Client: Which surface of the target does the binder cover?

Consultant: A mostly helical face of YhcF, a GntR-family transcriptional regulator from Bacteroidota, where hydrophobic side chains lie among charged ones. Every structure and binding effect here is computed rather than measured.

Client: The target is: MEFQNGKSIFLQIADSITDKVVNGEFPAGKKIPSVRELAAEMGVNPNTIMRTYSELQAMNIIENQRGIGYFVNENAPKIILESKREEFFKQILPEFLKQAQLLGISATELKKHIEKIN

The starting nanobody is: QVQLVESGGGLVQPGGSLRLSCAASGFTKDVLLQGWFRQDPGKEREFVAALIISPSMTAYADSVKGRFTISRDNAKNTLYLQMNNPKPEDTAVYYCARGRRFFPVTEPENYDYWGQGTQVTVSS

Modelled complex:
């Protein structure tokens, strides 16, 4: 079987939720949308959101307070940011640089594009 | 060439213990996600446990929580699964795996490298 046209829906949802924790859209110590609310917002099956929340809870990124909802743990943004930075520098950046070298893209040309980040 | 090799499987009695090892070789860079899965014939691979290296975090399937412990020896580049109080339903082929992404940990598709597996049989 071939994975066609990108990542699975589950992986894309997982990325979206962890990005929201890092960027402060889901603030540390605060309640996040219910499974149903987020599923409606994203246009996906609630079971997919529930599965993602279960994994985040198993990793101690969020916790369920019975009868109230899910909350982002106080250390979650720091933990996720550290993991995402490690992933970037150990996996994403080296592969990007190998591709740039393969394509003959100069450091001067890369600097021009990097300046657009600021 | 990267390789993961499991060892330490075998026959164990209920209430006993067994320690699985996963030796890694050929990796030129550290890999963030390391885990254990298991599989019965004709079934999908089932998540058992995972370790995220930085920051250090662990996750366990509900069925093994409190009985199994995942750990790592950085110096030996070896991942372990300590299986305490195994039950007959823990009988399976156990696989170690490594993934370049830290999340999600329970999905086999998030793991890029796999061992060949080691059989664990829990007699009753």
């Amino acid at each position: 079987m071939e994975f066609q046209n990108g990542k699975s829906i589950f992986l894309q949802i997982a990325d979206s939720i962890t990005d929201k924790v890092v960027n402060g859209e889901f603030p540390a110590g605060k309640k996040i949308p219910s499974v149903r609310e987020l599923a409606a917002e994203m246009g996906v099956n609630p079971n997919t959101i529930m599965r993602t929340y279960s994994e985040l809870q198993a990793m101690n990124i969020i916790e369920n307070q019975r009868g109230i909802g899910y909350f982002v743990n106080e250390n979650a943004p720091k933990i996720i940011l550290e993991s995402k930075r490690e992933e970037f520098f150990k996996q994403i950046l080296p592969e990007f640089l190998k591709q740039a070298q393969l394509l003959g893209i100069s450091a001067t040309e890369l600097k021009k594009h990097i300046e657009k980040i600021n | 060439q990267v390789q993961l090799v499991e060892s330490g499987g075998g026959l164990v009695q209920p209430g006993g213990s067994l320690r699985l090892s996963c030796a890694a070789s050929g990796f030129t860079k550290d890999v963030l996600l390391q885990g254990w899965f298991r599989q019965d014939p004709g079934k999908e691979r089932e998540f058992v446990a995972a370790l995220i290296i930085s920051p250090s975090m662990t996750a366990y399937a509900d069925s093994v929580k409190g009985r199994f412990t995942i750990s790592r020896d950085n110096a030996k580049n070896t991942l372990y699964l300590q299986m305490n109080n195994p039950k007959p339903e823990d009988t399976a082929v156990y696989y170690c795996a490594r993934g370049r992404r830290f999340f999600p940990v329970t999905e086999p598709e998030n793991y890029d490298y796999w061992g060949q597996g080691t059989q664990v049989t829990v007699s009753s």

Numbering runs sequentially along each chain, not by an antibody scheme. Edited residues belong to the binder, their contacts to the target.

The first step puts asparagine in place of Met57, which touches Ile79, and tryptophan in place of Phe102, which touches Met59, Ser83 and Lys84. Is binding tightened or loosened?

Consultant: Tightened, by the look of the prediction, so this becomes the reference. Asn57 hydrogen-bonds to the target's Met59 backbone, while Trp102 adds Thr18, Ile61, Ile80 and Glu87. The larger ring plausibly fills this patch better, though either edit could be responsible.

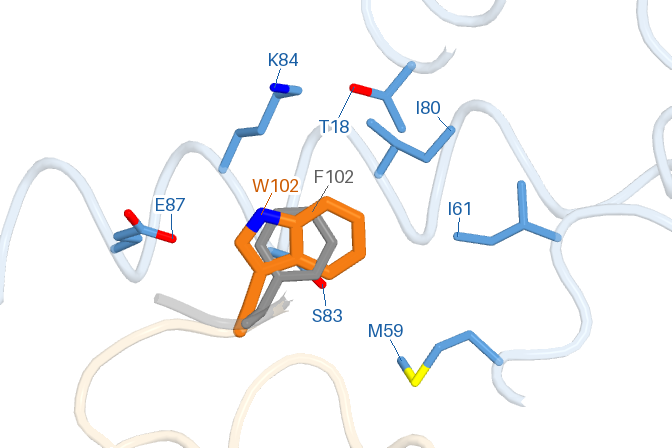
Tryptophan (orange) in place of Phe102 (gray), with target residues in blue, including Thr18, Met59 and Ile80. Dashes in these pictures mark polar contacts in a single prediction; the text goes by what most predictions agree on, which may be fewer bonds.

Client: Judge glycine in place of Ser56, which has no steady contact, with alanine in place of Thr58, which grazes Ala58 and Asn60. Does binding drop?

Consultant: No, predicted binding climbs, and both are kept. The new residues make almost no contact, leaving the gain unexplained.

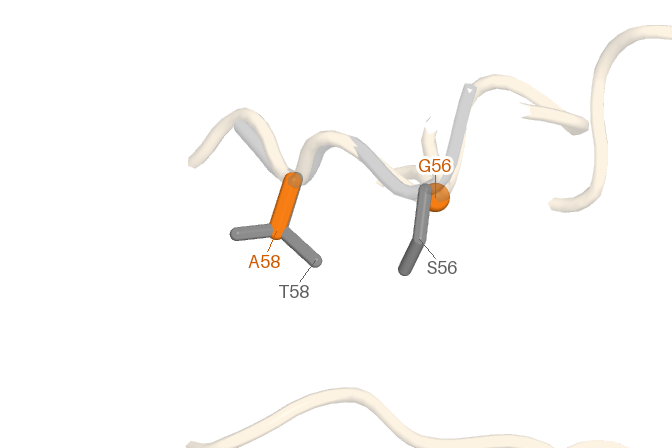
Glycine in place of Ser56 and alanine in place of Thr58, with no target residue close enough to draw.

Client: Give me a call on leucine in place of Ile53, proline in place of Ser54 and histidine in place of Asn57. The originals respectively graze Lys90, touch Glu86 and bond to Met59's backbone.

Consultant: Indifferent; predicted binding is about flat, and the reference stays. Pro54 still touches Glu86 and His57 retains the bond, perhaps explaining the similarity.

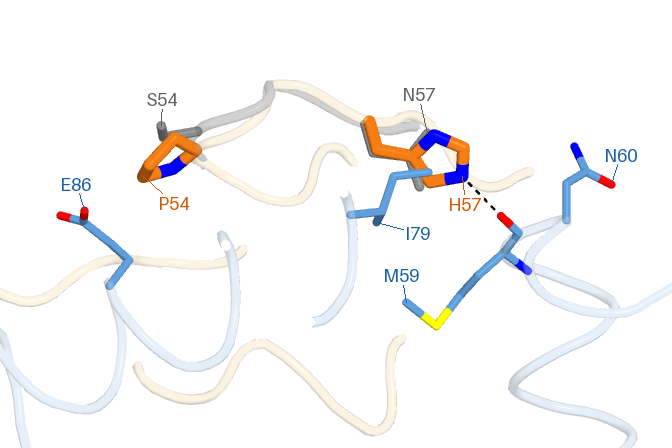
Proline in place of Ser54 and histidine in place of Asn57, near target Met59, Ile79 and Glu86.

Client: How does the bound state respond to arginine in place of Ile52, which touches Met59, and glutamine in place of Trp102, with its broad patch around Ile80?

Consultant: It is greatly destabilised in the prediction, with no reliable placement. Both edits bring polar groups to hydrophobic contacts, a likely cost.

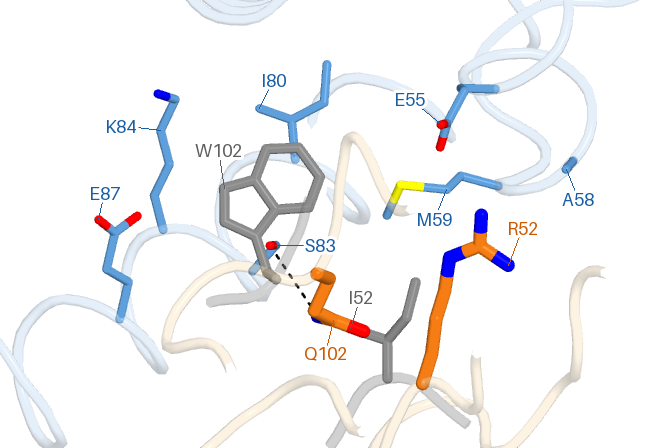
Arginine in place of Ile52 and glutamine in place of Trp102, near target Met59 and Ile80.

Client: Take asparagine in place of Asp30, valine in place of Asn57, serine in place of Trp102 and asparagine in place of Val105. The originals contact Lys90 and Gln91; Met59; the Ile80 patch; and Glu55 and Met59. Better or worse binder?

Consultant: A far worse predicted binder, again without a trustworthy pose. Losing tryptophan is the common suspect, though it never changes alone.

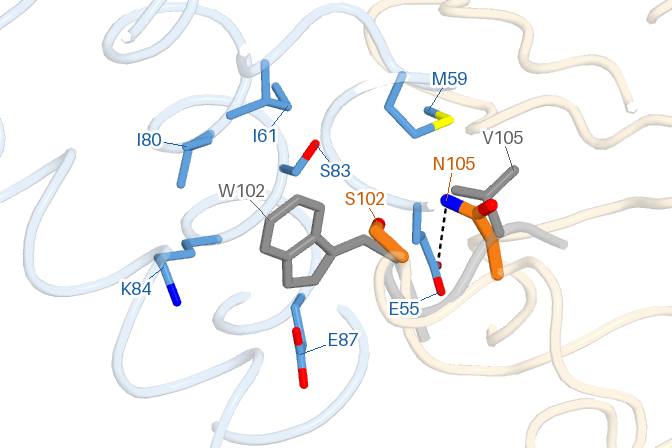
Serine in place of Trp102 and asparagine in place of Val105, near target Glu55, Met59 and Ile80.

Client: Now serine in place of Asp30, leucine in place of Ile52, and leucine in place of Thr106, which hydrogen-bonds to Glu55. Is binding preserved, improved or reduced?

Consultant: Improved, as modelled; all three carry forward. Ser30 and Leu52 keep their predecessors' contacts. Leu106 retains the backbone bond to Glu55 and adds packing on the target's Ser54 and Ala58, which may outweigh the lost side-chain bond.

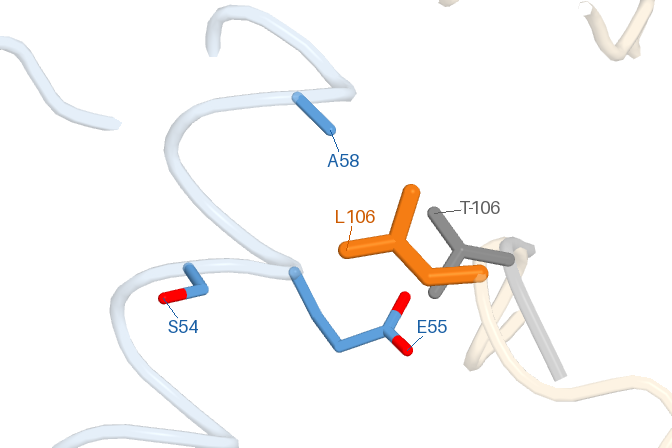
Leucine in place of Thr106, beside target Ser54, Glu55 and Ala58.

Client: Try glutamate in place of Ile53, currently without steady contact; alanine in place of Ser54, against Glu86; and glycine in place of Pro104, against Phe10, Leu11 and Glu55. Tightened or loosened?

Consultant: Loosened, the prediction suggests. Ala54 gains a backbone bond to Ser83, but Gly104 only brushes Phe10 and Glu55. Removing proline probably costs both packing and loop rigidity.

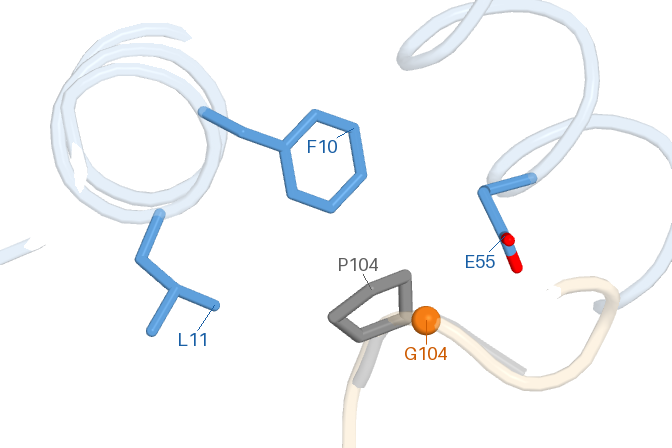
Glycine in place of Pro104, near target Phe10, Leu11 and Glu55.

Client: With just alanine in place of Ser54 and glycine in place of Pro104, does binding drop?

Consultant: Yes, predicted binding drops, so the loss doesn't require the glutamate. Both new residues make only glancing contact.

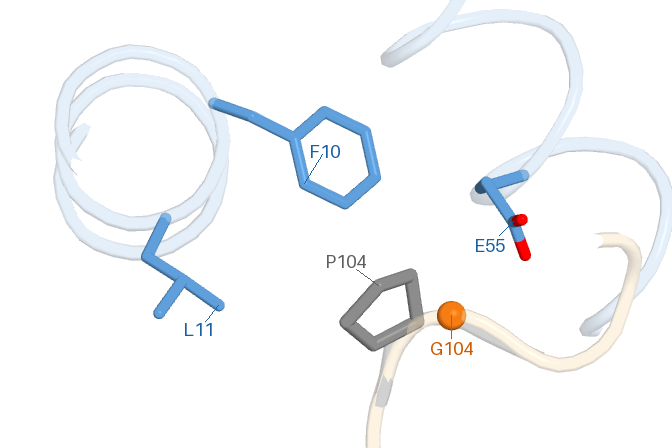
Glycine in place of Pro104, with target Phe10, Leu11 and Glu55.

Client: Keep or cut serine in place of Lys29, which has no steady partner, with leucine in place of Phe103, which touches Ala14, Glu55, Leu56 and Met59?

Consultant: Indifferent; computed binding is roughly flat, and neither is adopted. Leu103 still packs against Glu55 and Met59, so a smaller hydrophobe may suffice.

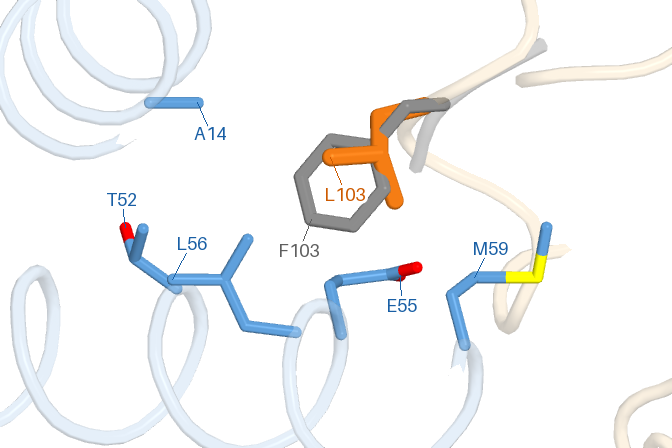
Leucine in place of Phe103, among target Ala14, Glu55, Leu56 and Met59.

Client: Consider threonine in place of Ser30, against Lys90 and Gln91; proline in place of Ala58, grazing Asn60; and again leucine in place of Phe103 and glycine in place of Pro104. What happens to the bound state?

Consultant: It is predicted to be destabilised. Thr30 loses the backbone bond to Gln91, and Gly104 again makes little contact, a recurring suspect.

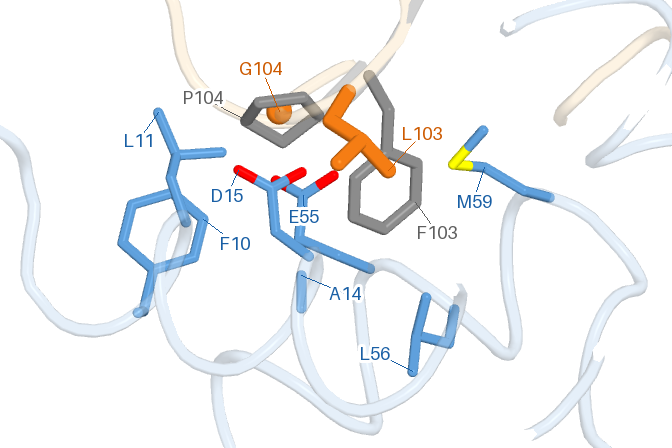
Leucine in place of Phe103 and glycine in place of Pro104, near target Phe10, Leu11 and Met59.

Client: Does glutamate in place of Pro55, which touches Ile79 and Glu82, with leucine in place of Phe103, make a better or worse binder?

Consultant: A worse one, by prediction. The new glutamate probably repels the target's Glu82, and Leu103 now only skims its neighbours.

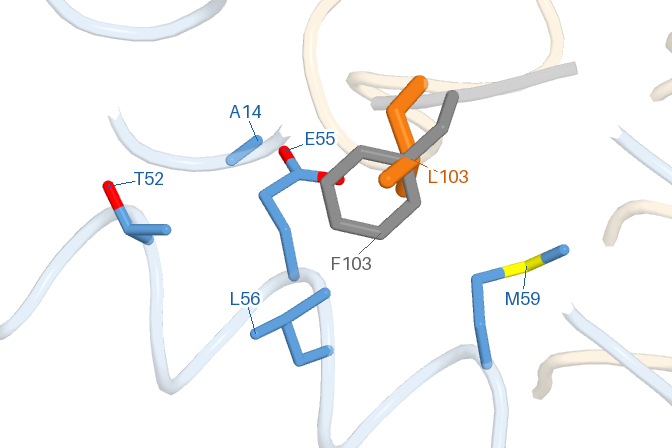
Leucine in place of Phe103, beside target Ala14, Leu56 and Met59.

Client: What about phenylalanine in place of Leu32, against Glu86 and Glu87, and tyrosine in place of Pro104, against Phe10, Leu11 and Glu55? Is binding preserved?

Consultant: Sharply reduced, as computed. Yet Phe32 adds Lys90 and Gln91, and Tyr104 bonds to the backbone of Phe10 and Leu11. These contacts don't explain the loss; bulky rings may strain the fit.

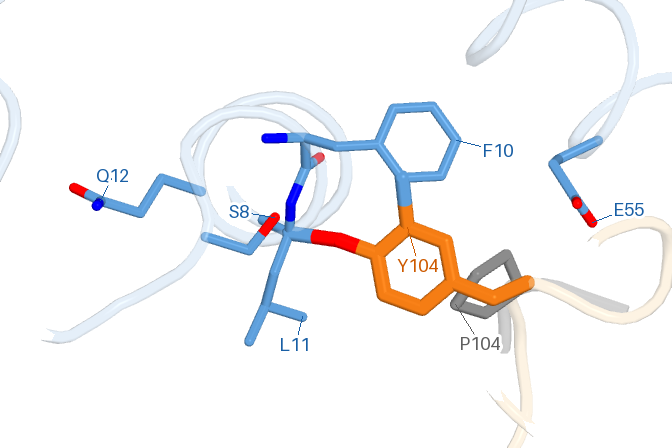
Tyrosine in place of Pro104, near target Phe10, Leu11 and Glu55.

Client: Take glycine in place of Ser30, valine in place of Pro104, and arginine in place of Glu107, which forms a salt bridge with Arg51. Tightened or loosened?

Consultant: Greatly loosened, going by the prediction, with no dependable pose. Arg107 could repel the target's Arg51, and proline is gone again.

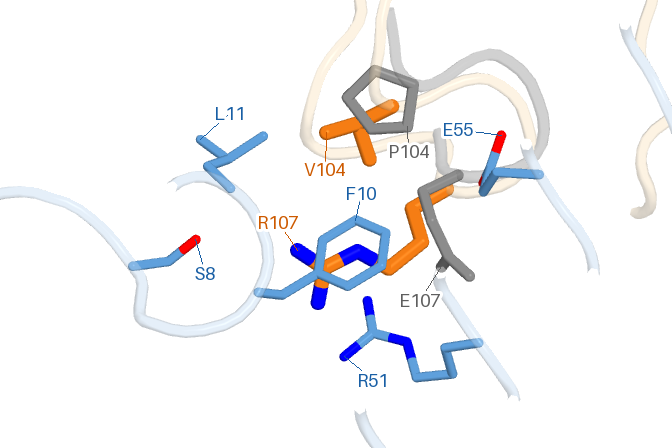
Valine in place of Pro104 and arginine in place of Glu107, laid onto the reference pose near target Phe10 and Arg51.

Client: Judge isoleucine in place of Val31, grazing Gln91; glutamate in place of Ile53, without steady contact; alanine in place of Ser54, against Glu86; and serine in place of Pro55, against Ile79 and Glu82. Does binding drop?

Consultant: No, modelled binding climbs, making this the reference. Ala54 packs against Glu82 and Glu86 and bonds to Glu86 through its backbone, perhaps because small residues let the loop settle closer. No edit is isolated, but tolerating Glu53 and Ala54 here points to Gly104 in the earlier losses.

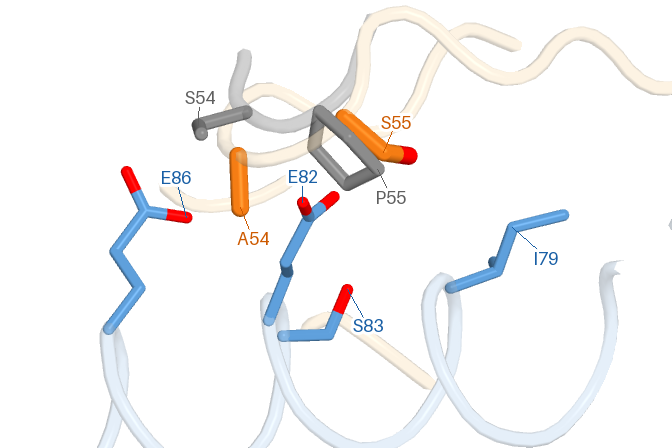
Alanine in place of Ser54 and serine in place of Pro55, near target Ile79, Glu82 and Glu86.

Client: Your call on valine in place of Leu52, grazing Ile79 and Ser83; lysine in place of Arg100, bonded to Gln91; histidine in place of Phe103, against Phe10, Leu56 and Met59; and aspartate in place of Glu107, near Glu55?

Consultant: Cut; predicted binding worsens. Asp107 pairs with Arg51 and His103 bonds to Asp15, but histidine gives up Phe10 and Leu56, possibly too polar for that pocket.

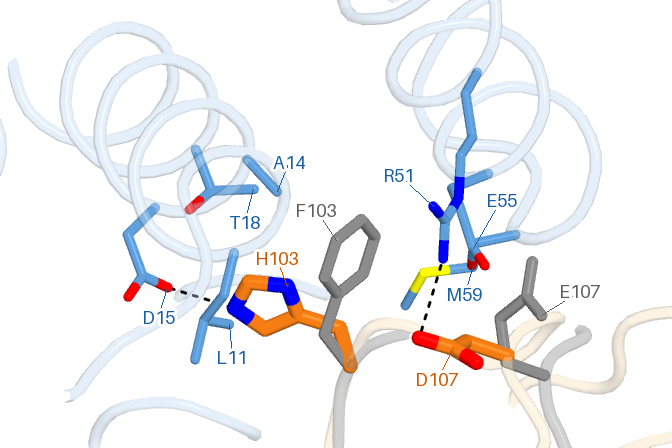
Histidine in place of Phe103 and aspartate in place of Glu107, near target Asp15, Arg51 and Met59.

Client: Which design comes out best?

Consultant: The reference from step fourteen, predicted to bind far better than the start: QVQLVESGGGLVQPGGSLRLSCAASGFTKSILLQGWFRQDPGKEREFVAALLEASGNAAYADSVKGRFTISRDNAKNTLYLQMNNPKPEDTAVYYCARGRRWFPVLEPENYDYWGQGTQVTVSS

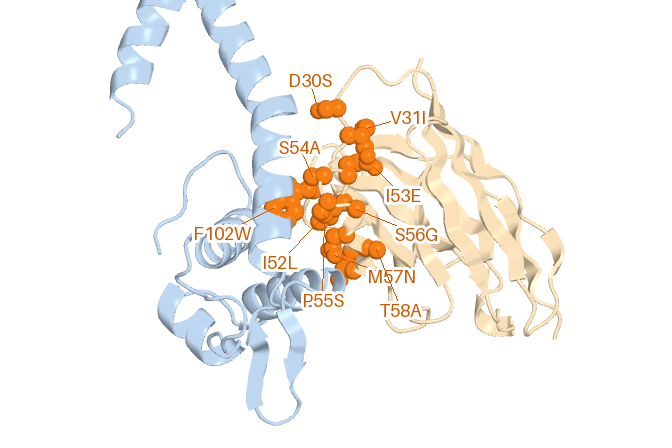
The final complex, target pale blue and binder pale orange, with changed side chains as orange spheres.

Client: So what does this target want?

Consultant: The predictions favor a hydrophobic CDR3 core: Trp102 against the target's Thr18 and Ile80, phenylalanine or possibly leucine at 103 against Met59, and Pro104 against Phe10. Binder Val105 and Leu106 add packing and hold the target's Glu55 through backbone bonds. Around these, they favor binder Ser30 at Gln91, Leu32 and a small Ala54 at Glu86, and a hydrogen-bonding residue at 57 for Met59's backbone.

Judging from grouped edits, avoid small or polar replacements for Trp102, replacing Pro104, histidine at 103, and like charges facing the target's Glu82 or Arg51.